# Fitting a nanobody to the helices of a Sharpea Hpt domain

This site on an Hpt domain-containing protein from Sharpea poses a problem of mixed chemistry. Its helices offer leucine, valine, isoleucine and phenylalanine side chains, interspersed with amides and charges of both signs. A binder has to cover the nonpolar surface without stranding polar groups that would otherwise face water. All structures and binding effects described here came from computation rather than measurement.

Target: MKREDCILHGINYDDGVHRVVDNEELYQHFLKIFPQDPSYYELVNALASKKAEEAFQAAHKLKGVAANLSLDALYKPVCILVEELRRHDLSHIDQSFPPVKKAYVDIVDFITHSS

Starting nanobody: QVQLVESGGGLVQAGDSLRLSCAASGRPLSEYNVGWFRQALGKEREFVAVIRWIGGFTYYTDSVKGRFTISRDNAKNTVYLQMNSLKPEDTAVYYCARWEPGNLLAFLRLGEIDYWGQGTQVTVSS

Modelled complex:
Amino acid sequence: MKREDCILHGINYDDGVHRVVDNEELYQHFLKIFPQDPSYYELVNALASKKAEEAFQAAHKLKGVAANLSLDALYKPVCILVEELRRHDLSHIDQSFPPVKKAYVDIVDFITHSS
Amino acid sequence: QVQLVESGGGLVQAGDSLRLSCAASGRPLSEYNVGWFRQALGKEREFVAVIRWIGGFTYYTDSVKGRFTISRDNAKNTVYLQMNSLKPEDTAVYYCARWEPGNLLAFLRLGEIDYWGQGTQVTVSS
Repeated sequence: MKREDCILHGINYDDGVHRVVDNEELYQHFLKIFPQDPSYYELVNALASKKAEEAFQAAHKLKGVAANLSLDALYKPVCILVEELRRHDLSHIDQSFPPVKKAYVDIVDFITHSS
Repeated sequence: QVQLVESGGGLVQAGDSLRLSCAASGRPLSEYNVGWFRQALGKEREFVAVIRWIGGFTYYTDSVKGRFTISRDNAKNTVYLQMNSLKPEDTAVYYCARWEPGNLLAFLRLGEIDYWGQGTQVTVSS
């Protein structure tokens, strides 16, 4: 995956490499396995079942992964959703979840189709 | 109360093998990232190996790659470090640690590690 392409897809590449102490190969490896992280689908399942605590735990894990990998486009909307779920407030999901879904799908599609 | 207990250390000769064990009480280690760290006398604690809570992902510091293997036995709630072809520079206190699944990079920032074991001494004589 090229730096410029990552940036175009909302991945803060320079920050990500810095977080792994400038080990670019390790950062690329973690990006490549990101689609295997189950946190997004755990979140979707918990929201569908209206299990607020489970949804919070899944969203909090996804936020942590997005922060650690500098997936800024995903991190920003996940932060909003996490704070609502921390309060067990499911009344705004129709507004707060779609940006998370869009960012997740865009990043996963990019990673999956990169050589 | 969560406790991590390391065992299997000892004094060995260069070229020998040892297997370290990290047994946990409380929540299953399969729900956490688990890692082995080591601290030689007069040096800072350093990352050795990590096993991710899901997906079977493992990662090793360069100096042990190919010689050490981290694994887990969920039935025994135990994580292992198989250390082969030991060298005098492997001499250290070895610590087991665990941390939250979402904090993928905590092994690079020791202050973010939630729970540490008490450590087990490994001494490799030349």

Numbering is sequential along each chain and follows no antibody scheme. The starting nanobody laid CDR2 across the target from Leu26 to Pro38, while CDR3 reached target residues including Val20, Phe30, Val65 and Asn68. Each mutant was made from, and compared with, the reference, meaning the best design up to that point.

## Mutant 1: R52H

Arg52, in the binder's CDR2, formed a salt bridge with target Asp37. Histidine there was predicted to leave binding about the same, so the starting design remained the reference. His52 lay against target Phe30, and binder Ile54 picked up contact with Asp37. The new packing may have offset the lost ion pair, or the pair may have been worth little.

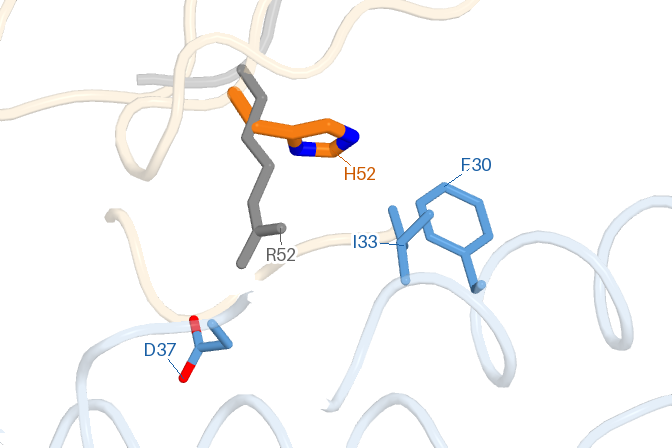
R52H near target Phe30, Ile33 and Asp37, with the old side chain gray, the new one orange and target residues blue. Each close-up shows one of several predicted models, with close polar atoms joined by dashes; the discussion ignores those that don't recur across predictions.

## Mutant 2: L108F

Leu108 in CDR3 rested on target Val20. The change to phenylalanine was computed to be unfavorable and was dropped. No reliable pose emerged, which left no contacts from which to read a cause.

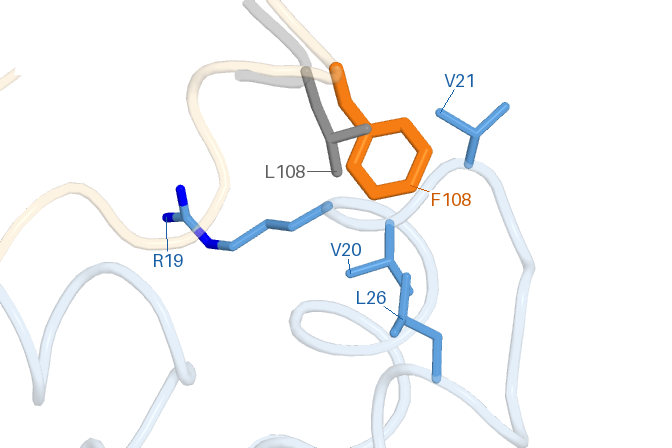
L108F beside target Arg19, Val20, Val21 and Leu26.

## Mutant 3: F57K

The ring of Phe57 in CDR2 covered target His29, Phe30 and Ile33. Lysine was expected to reduce affinity, and the reference stood. The complex could not be modelled with confidence, but a flexible, charged chain is plausibly a poor substitute for a broad ring on this largely nonpolar patch.

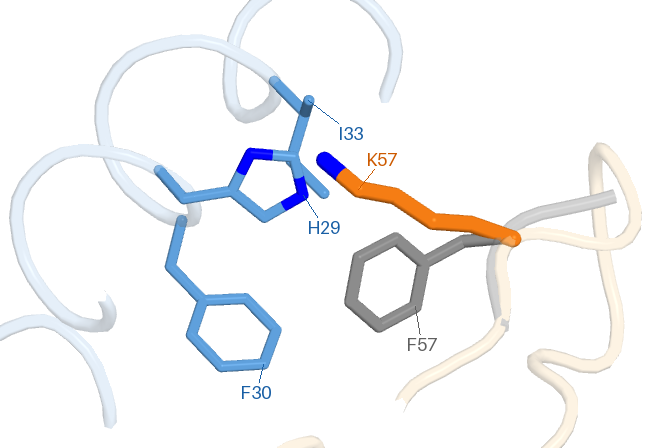
F57K overlaid on the reference pose, with target His29, Phe30 and Ile33.

## Mutant 4: G102T/N103F/A106L

In CDR3, Gly102 made a backbone-to-backbone hydrogen bond with target Val65, Asn103 grazed target Asn68, and Ala106 had no lasting contact. Together the changes were predicted to weaken binding and were discarded. The pose was uncertain. Three larger side chains may have crowded the loop, but none could be blamed individually.

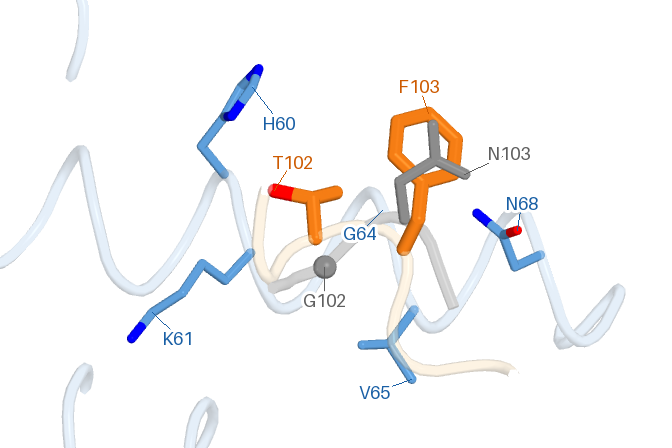
G102T/N103F overlaid on the reference pose, with target His60, Lys61, Gly64, Val65 and Asn68.

## Mutant 5: R52N

Asparagine replaced binder Arg52, the salt-bridge partner of target Asp37. Predicted affinity hardly moved, and the reference was unchanged. Asn52 only brushed target Ile33, while binder Ile54 reached target Gln36. Binder Gly102 lost its bond to target Val65, but binder Arg109 no longer sat near the like charge of target Arg19. With two neutral replacements tolerated, the salt bridge appeared dispensable.

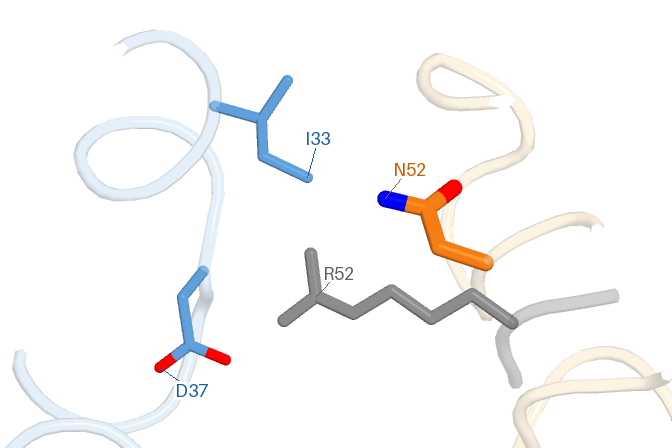
R52N with target Ile33 and Asp37.

## Mutant 6: I54F

Ile54 in CDR2 leaned on target Pro38. Phenylalanine was expected to enhance affinity, and this mutant became the reference. Phe54 spread over target Gln36, Asp37 and Pro38, suggesting that a longer nonpolar side chain could cover surface that the β-branched isoleucine had missed.

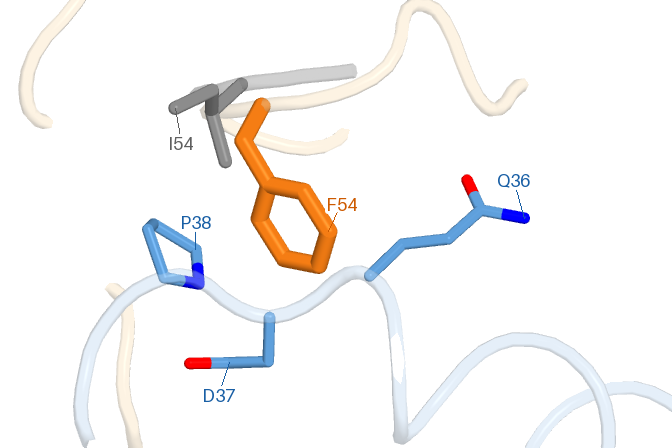
I54F against target Gln36, Asp37 and Pro38.

## Mutant 7: W53Y

In the new reference, binder Trp53 lay against target Pro38 and Lys61. Tyrosine was predicted to strengthen binding greatly and was carried forward alongside Phe54. Tyr53 kept both contacts and added a hydrogen bond to target Asp37. The phenol probably suited this mixed surface because it combined a ring for packing with a hydroxyl placed to meet a polar partner.

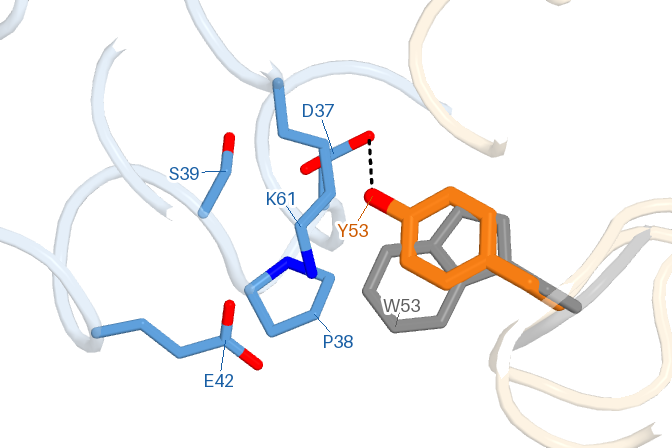
W53Y among target Asp37, Pro38, Ser39, Glu42 and Lys61.

## Mutant 8: R52L/G55A/L108Y

Binder Arg52 now touched target Phe30 as well as pairing with Asp37. Binder Gly55 made no consistent contact, and Leu108 sat on target Val20. The combination was computed to be favorable, and all three changes entered the reference.

Leu52 kept the Phe30 contact without the salt bridge, Ala55 met target Ile33 and Gln36, and Tyr108 covered target Val20, Val21 and Leu26. Binder Tyr53 also gained a hydrogen bond to target Ser39, amid smaller packing shifts at binder Phe57 and Leu104. Broader nonpolar coverage was a likely reason, but the credit belonged to the set. Since phenylalanine alone at 108 had fared poorly in an earlier background, a ring there was not evidently enough.

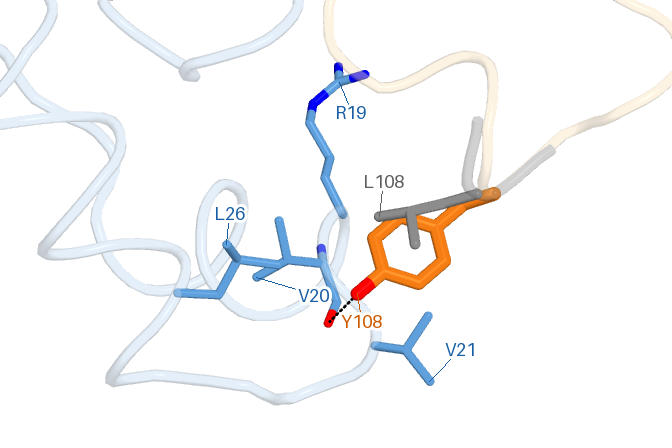
L108Y beside target Arg19, Val20, Val21 and Leu26.

## Mutant 9: Y53W

Binder Tyr53 was hydrogen-bonded to target Asp37 and Ser39 and packed against Pro38 and Lys61. Restoring tryptophan was expected to reduce affinity sharply, so tyrosine stayed. The indole retained the packing but made neither hydrogen bond, and binder Ala55 and Phe57 each lost a contact. This mirrored mutant 7 and pointed again to the hydroxyl.

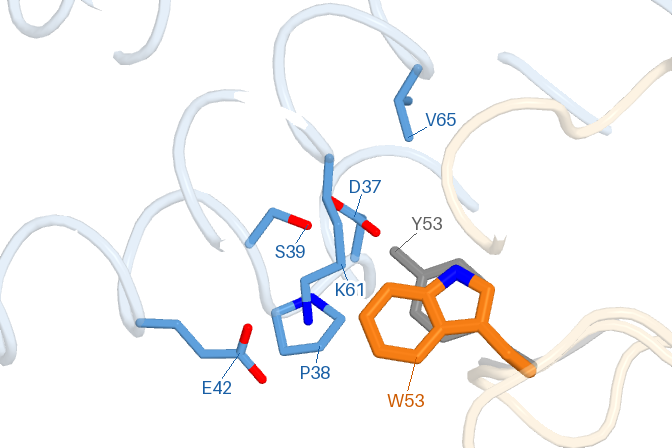
Y53W among target Asp37, Pro38, Ser39, Glu42, Lys61 and Val65.

## Mutant 10: Y53I

Here isoleucine replaced Tyr53, with its two hydrogen bonds and its packing on target Pro38 and Lys61. Binding was predicted to weaken, and the change was not kept. Ile53 found no stable contact, presumably being too short, while binder Phe54 shifted from target Gln36 toward Phe30 and Phe34. The contacts did not make clear why this cost less than tryptophan.

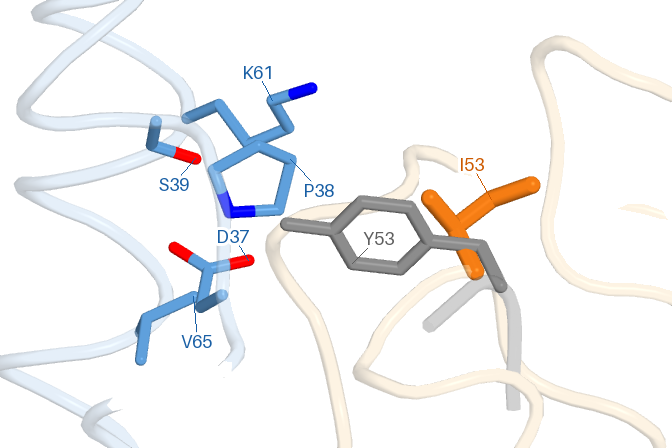
Y53I with target Asp37, Pro38, Ser39, Lys61 and Val65.

## Mutant 11: Y53D/G102L/L105N

Binder Tyr53 bonded to target Asp37 and Ser39, and Gly102 used its backbone to bond to target Val65 and Asn68. Binder Leu105 packed against target Arg19, Val20, Phe30 and Asn68, with a backbone hydrogen bond to the last. The trio was computed to be highly unfavorable and was set aside, having yielded no trustworthy pose. A carboxylate near Asp37, bulk in place of glycine and an amide on a nonpolar patch were all possible, inseparable causes.

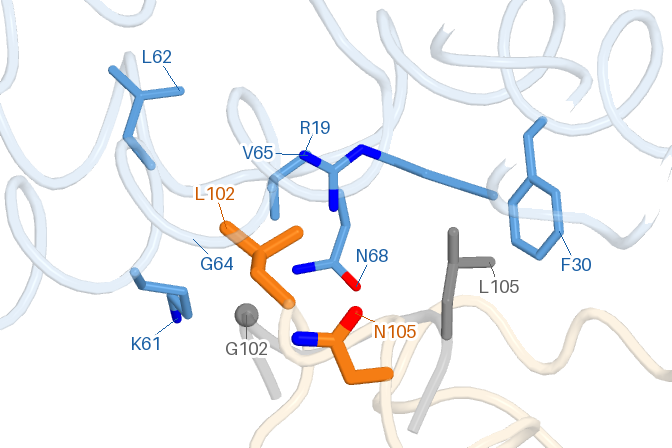
G102L/L105N overlaid on the reference pose, with target Arg19, Phe30, Lys61, Leu62, Gly64, Val65 and Asn68.

## Mutant 12: L105H

Leu105 in CDR3, nestled among target Arg19, Val20, Phe30 and Asn68, was changed to histidine. This was predicted to weaken binding severely, and leucine was retained. His105 hydrogen-bonded to Asn68 but lost Phe30. Binder Tyr108 gained a bond to target Asn23, while Tyr53 lost its bond to target Ser39. A flat, polar ring probably fitted this hollow less well than leucine.

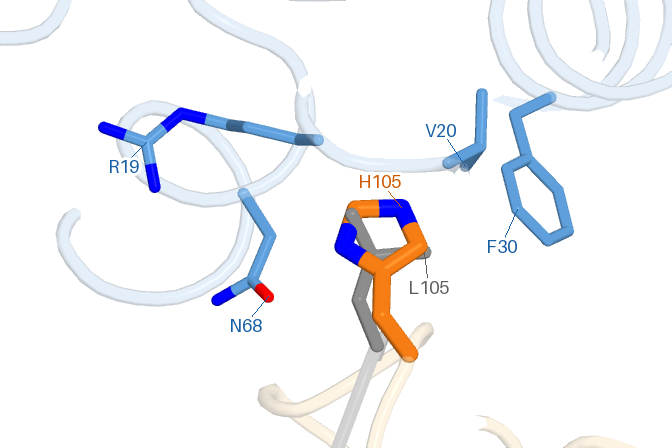
L105H among target Arg19, Val20, Phe30 and Asn68.

## Mutant 13: F54L

Binder Phe54 by now covered target Ile33, Gln36, Asp37 and Pro38. Leucine was computed to be roughly neutral, so the reference kept phenylalanine. Leu54 settled on target Ile33, Phe34 and Asp37. Aromaticity thus seemed unnecessary, and the earlier gain over isoleucine may have reflected shape and reach.

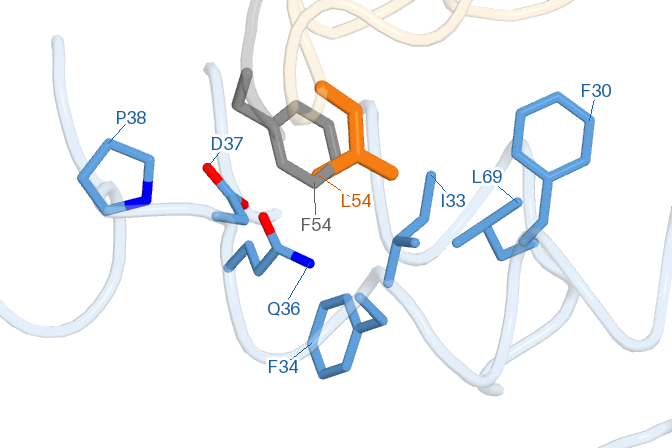
F54L with target Phe30, Ile33, Phe34, Gln36, Asp37, Pro38 and Leu69.

## Mutant 14: L105W

Tryptophan took the place of binder Leu105 against target Arg19, Val20, Phe30 and Asn68. It was expected to reduce affinity greatly and was not adopted. Trp105 kept those neighbors, added target Leu26 and Leu69, and bonded to the Asn68 backbone. Across the interface, however, binder Tyr53 traded its bonds with target Asp37 and Ser39 for one with Glu42. The bulky indole may have shifted the whole nanobody, gaining local contact at the expense of CDR2.

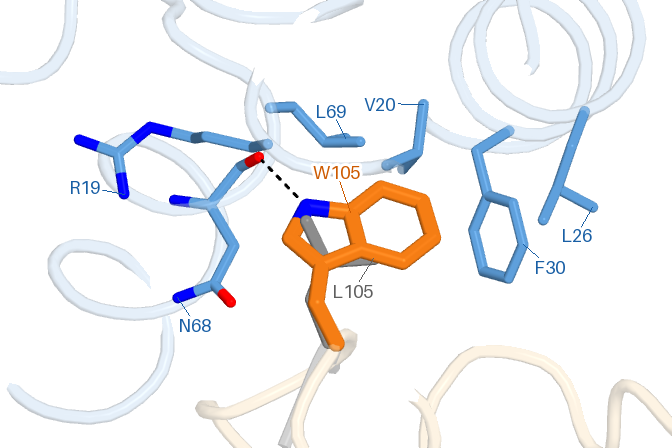
L105W among target Arg19, Val20, Leu26, Phe30, Asn68 and Leu69.

## Mutant 15: F57V

Binder Phe57 spanned target Leu26, His29, Phe30 and Ile33. Valine was computed to be unfavorable, leaving the reference in place. Val57 reached only Ile33. Binder Tyr59 took up His29 and Phe30 but gave up its hydrogen bond to target Asn23, and binder Ala55 lost its contacts. Together with the lysine result, this suggested that the position needed breadth as well as hydrophobicity.

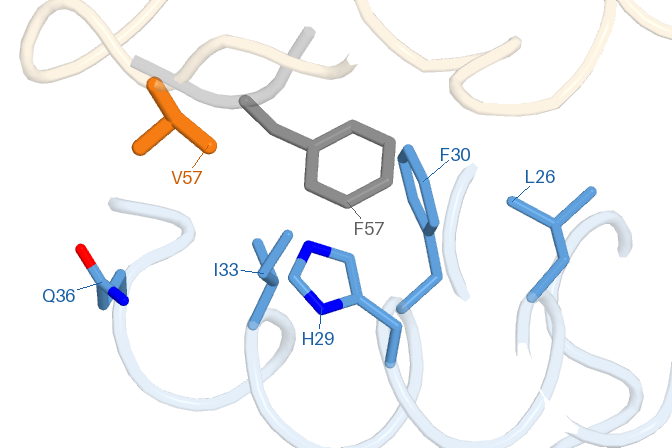
F57V with target Leu26, His29, Phe30, Ile33 and Gln36.

## Mutant 16: N103H

Asn103 in CDR3 made only glancing contact with target Asn68. Histidine was predicted to weaken binding and was not carried forward. His103 rested on target Gly64, and among several distant shifts, binder Ala55 left target Ile33 and Gln36. The local contacts offered no clear explanation.

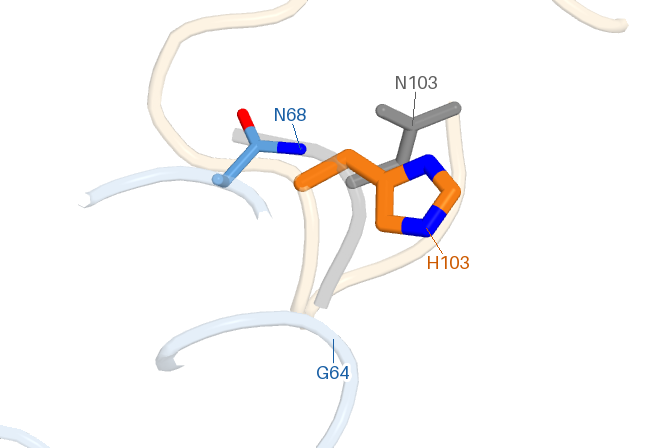
N103H beside target Gly64 and Asn68.

## Mutant 17: F107I

Phe107 in CDR3 touched just one target residue, Phe30. With isoleucine, affinity was expected to fall steeply, so phenylalanine remained. Ile107 lost Phe30 and merely grazed target Leu26, while binder Phe57 came away from target Leu26 and His29. The ring at 107 may have both engaged Phe30 and braced CDR2.

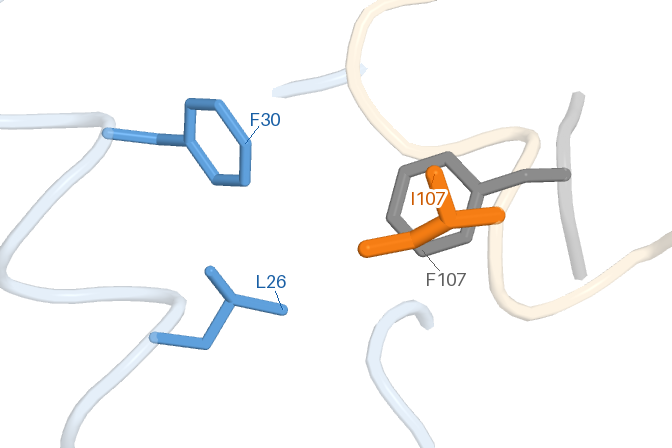
F107I with target Leu26 and Phe30.

## Mutant 18: Y59Q

Tyr59 in CDR2 lay on target Leu26 and hydrogen-bonded to target Asn23. Glutamine was computed to be unfavorable, and the reference held. Gln59 preserved the Leu26 contact but not the bond, and binder Leu104 lost touch with target Phe30. The rigid ring probably positioned its polar tip better than the shorter, flexible glutamine could.

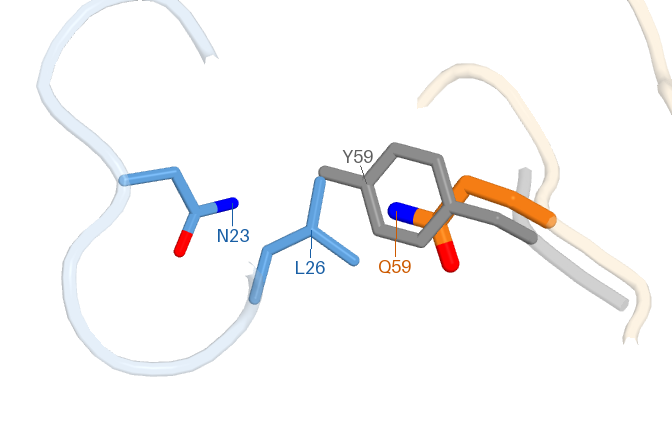
Y59Q beside target Asn23 and Leu26.

## What this target wants from a binder

The best design was mutant 8, which carried R52L/W53Y/I54F/G55A/L108Y. Its interface was modelled with confidence, and it was predicted to bind far more strongly than the starting nanobody.

Final nanobody: QVQLVESGGGLVQAGDSLRLSCAASGRPLSEYNVGWFRQALGKEREFVAVILYFAGFTYYTDSVKGRFTISRDNAKNTVYLQMNSLKPEDTAVYYCARWEPGNLLAFYRLGEIDYWGQGTQVTVSS

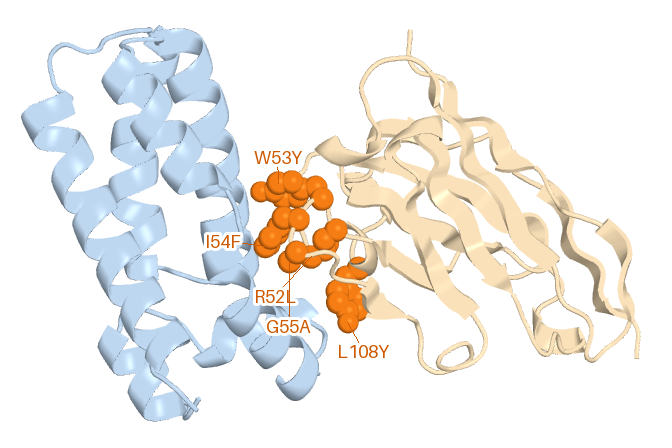
The whole final complex, with the target pale blue, the binder pale orange and side chains that differ from the start as orange spheres.

The predictions favored a close-fitting nonpolar cover around target Phe30. On the binder, that meant phenylalanine at 57 and 107 and leucine at 105, supported by Leu104 and the backbone hydrogen bonds from CDR3 to target Val65 and Asn68. At the polar margins they favored tyrosines: above all binder Tyr53, reaching target Asp37 and Ser39, and also Tyr59, reaching target Asn23.

Binder position 54 did about equally well with phenylalanine or leucine, and position 52 did not need its charge. Leu52, Ala55 and Tyr108 were supported only as a group.

The predictions argued against removing the tyrosine hydroxyls, shrinking the rings at 57 and 107, and putting charge at 57 or a polar or oversized ring at 105. Added bulk around binder Gly102 and Asn103 also fared poorly, though the glycine was never changed alone. Extra contact at one position was no guarantee of better predicted binding when the rest of the interface shifted with it.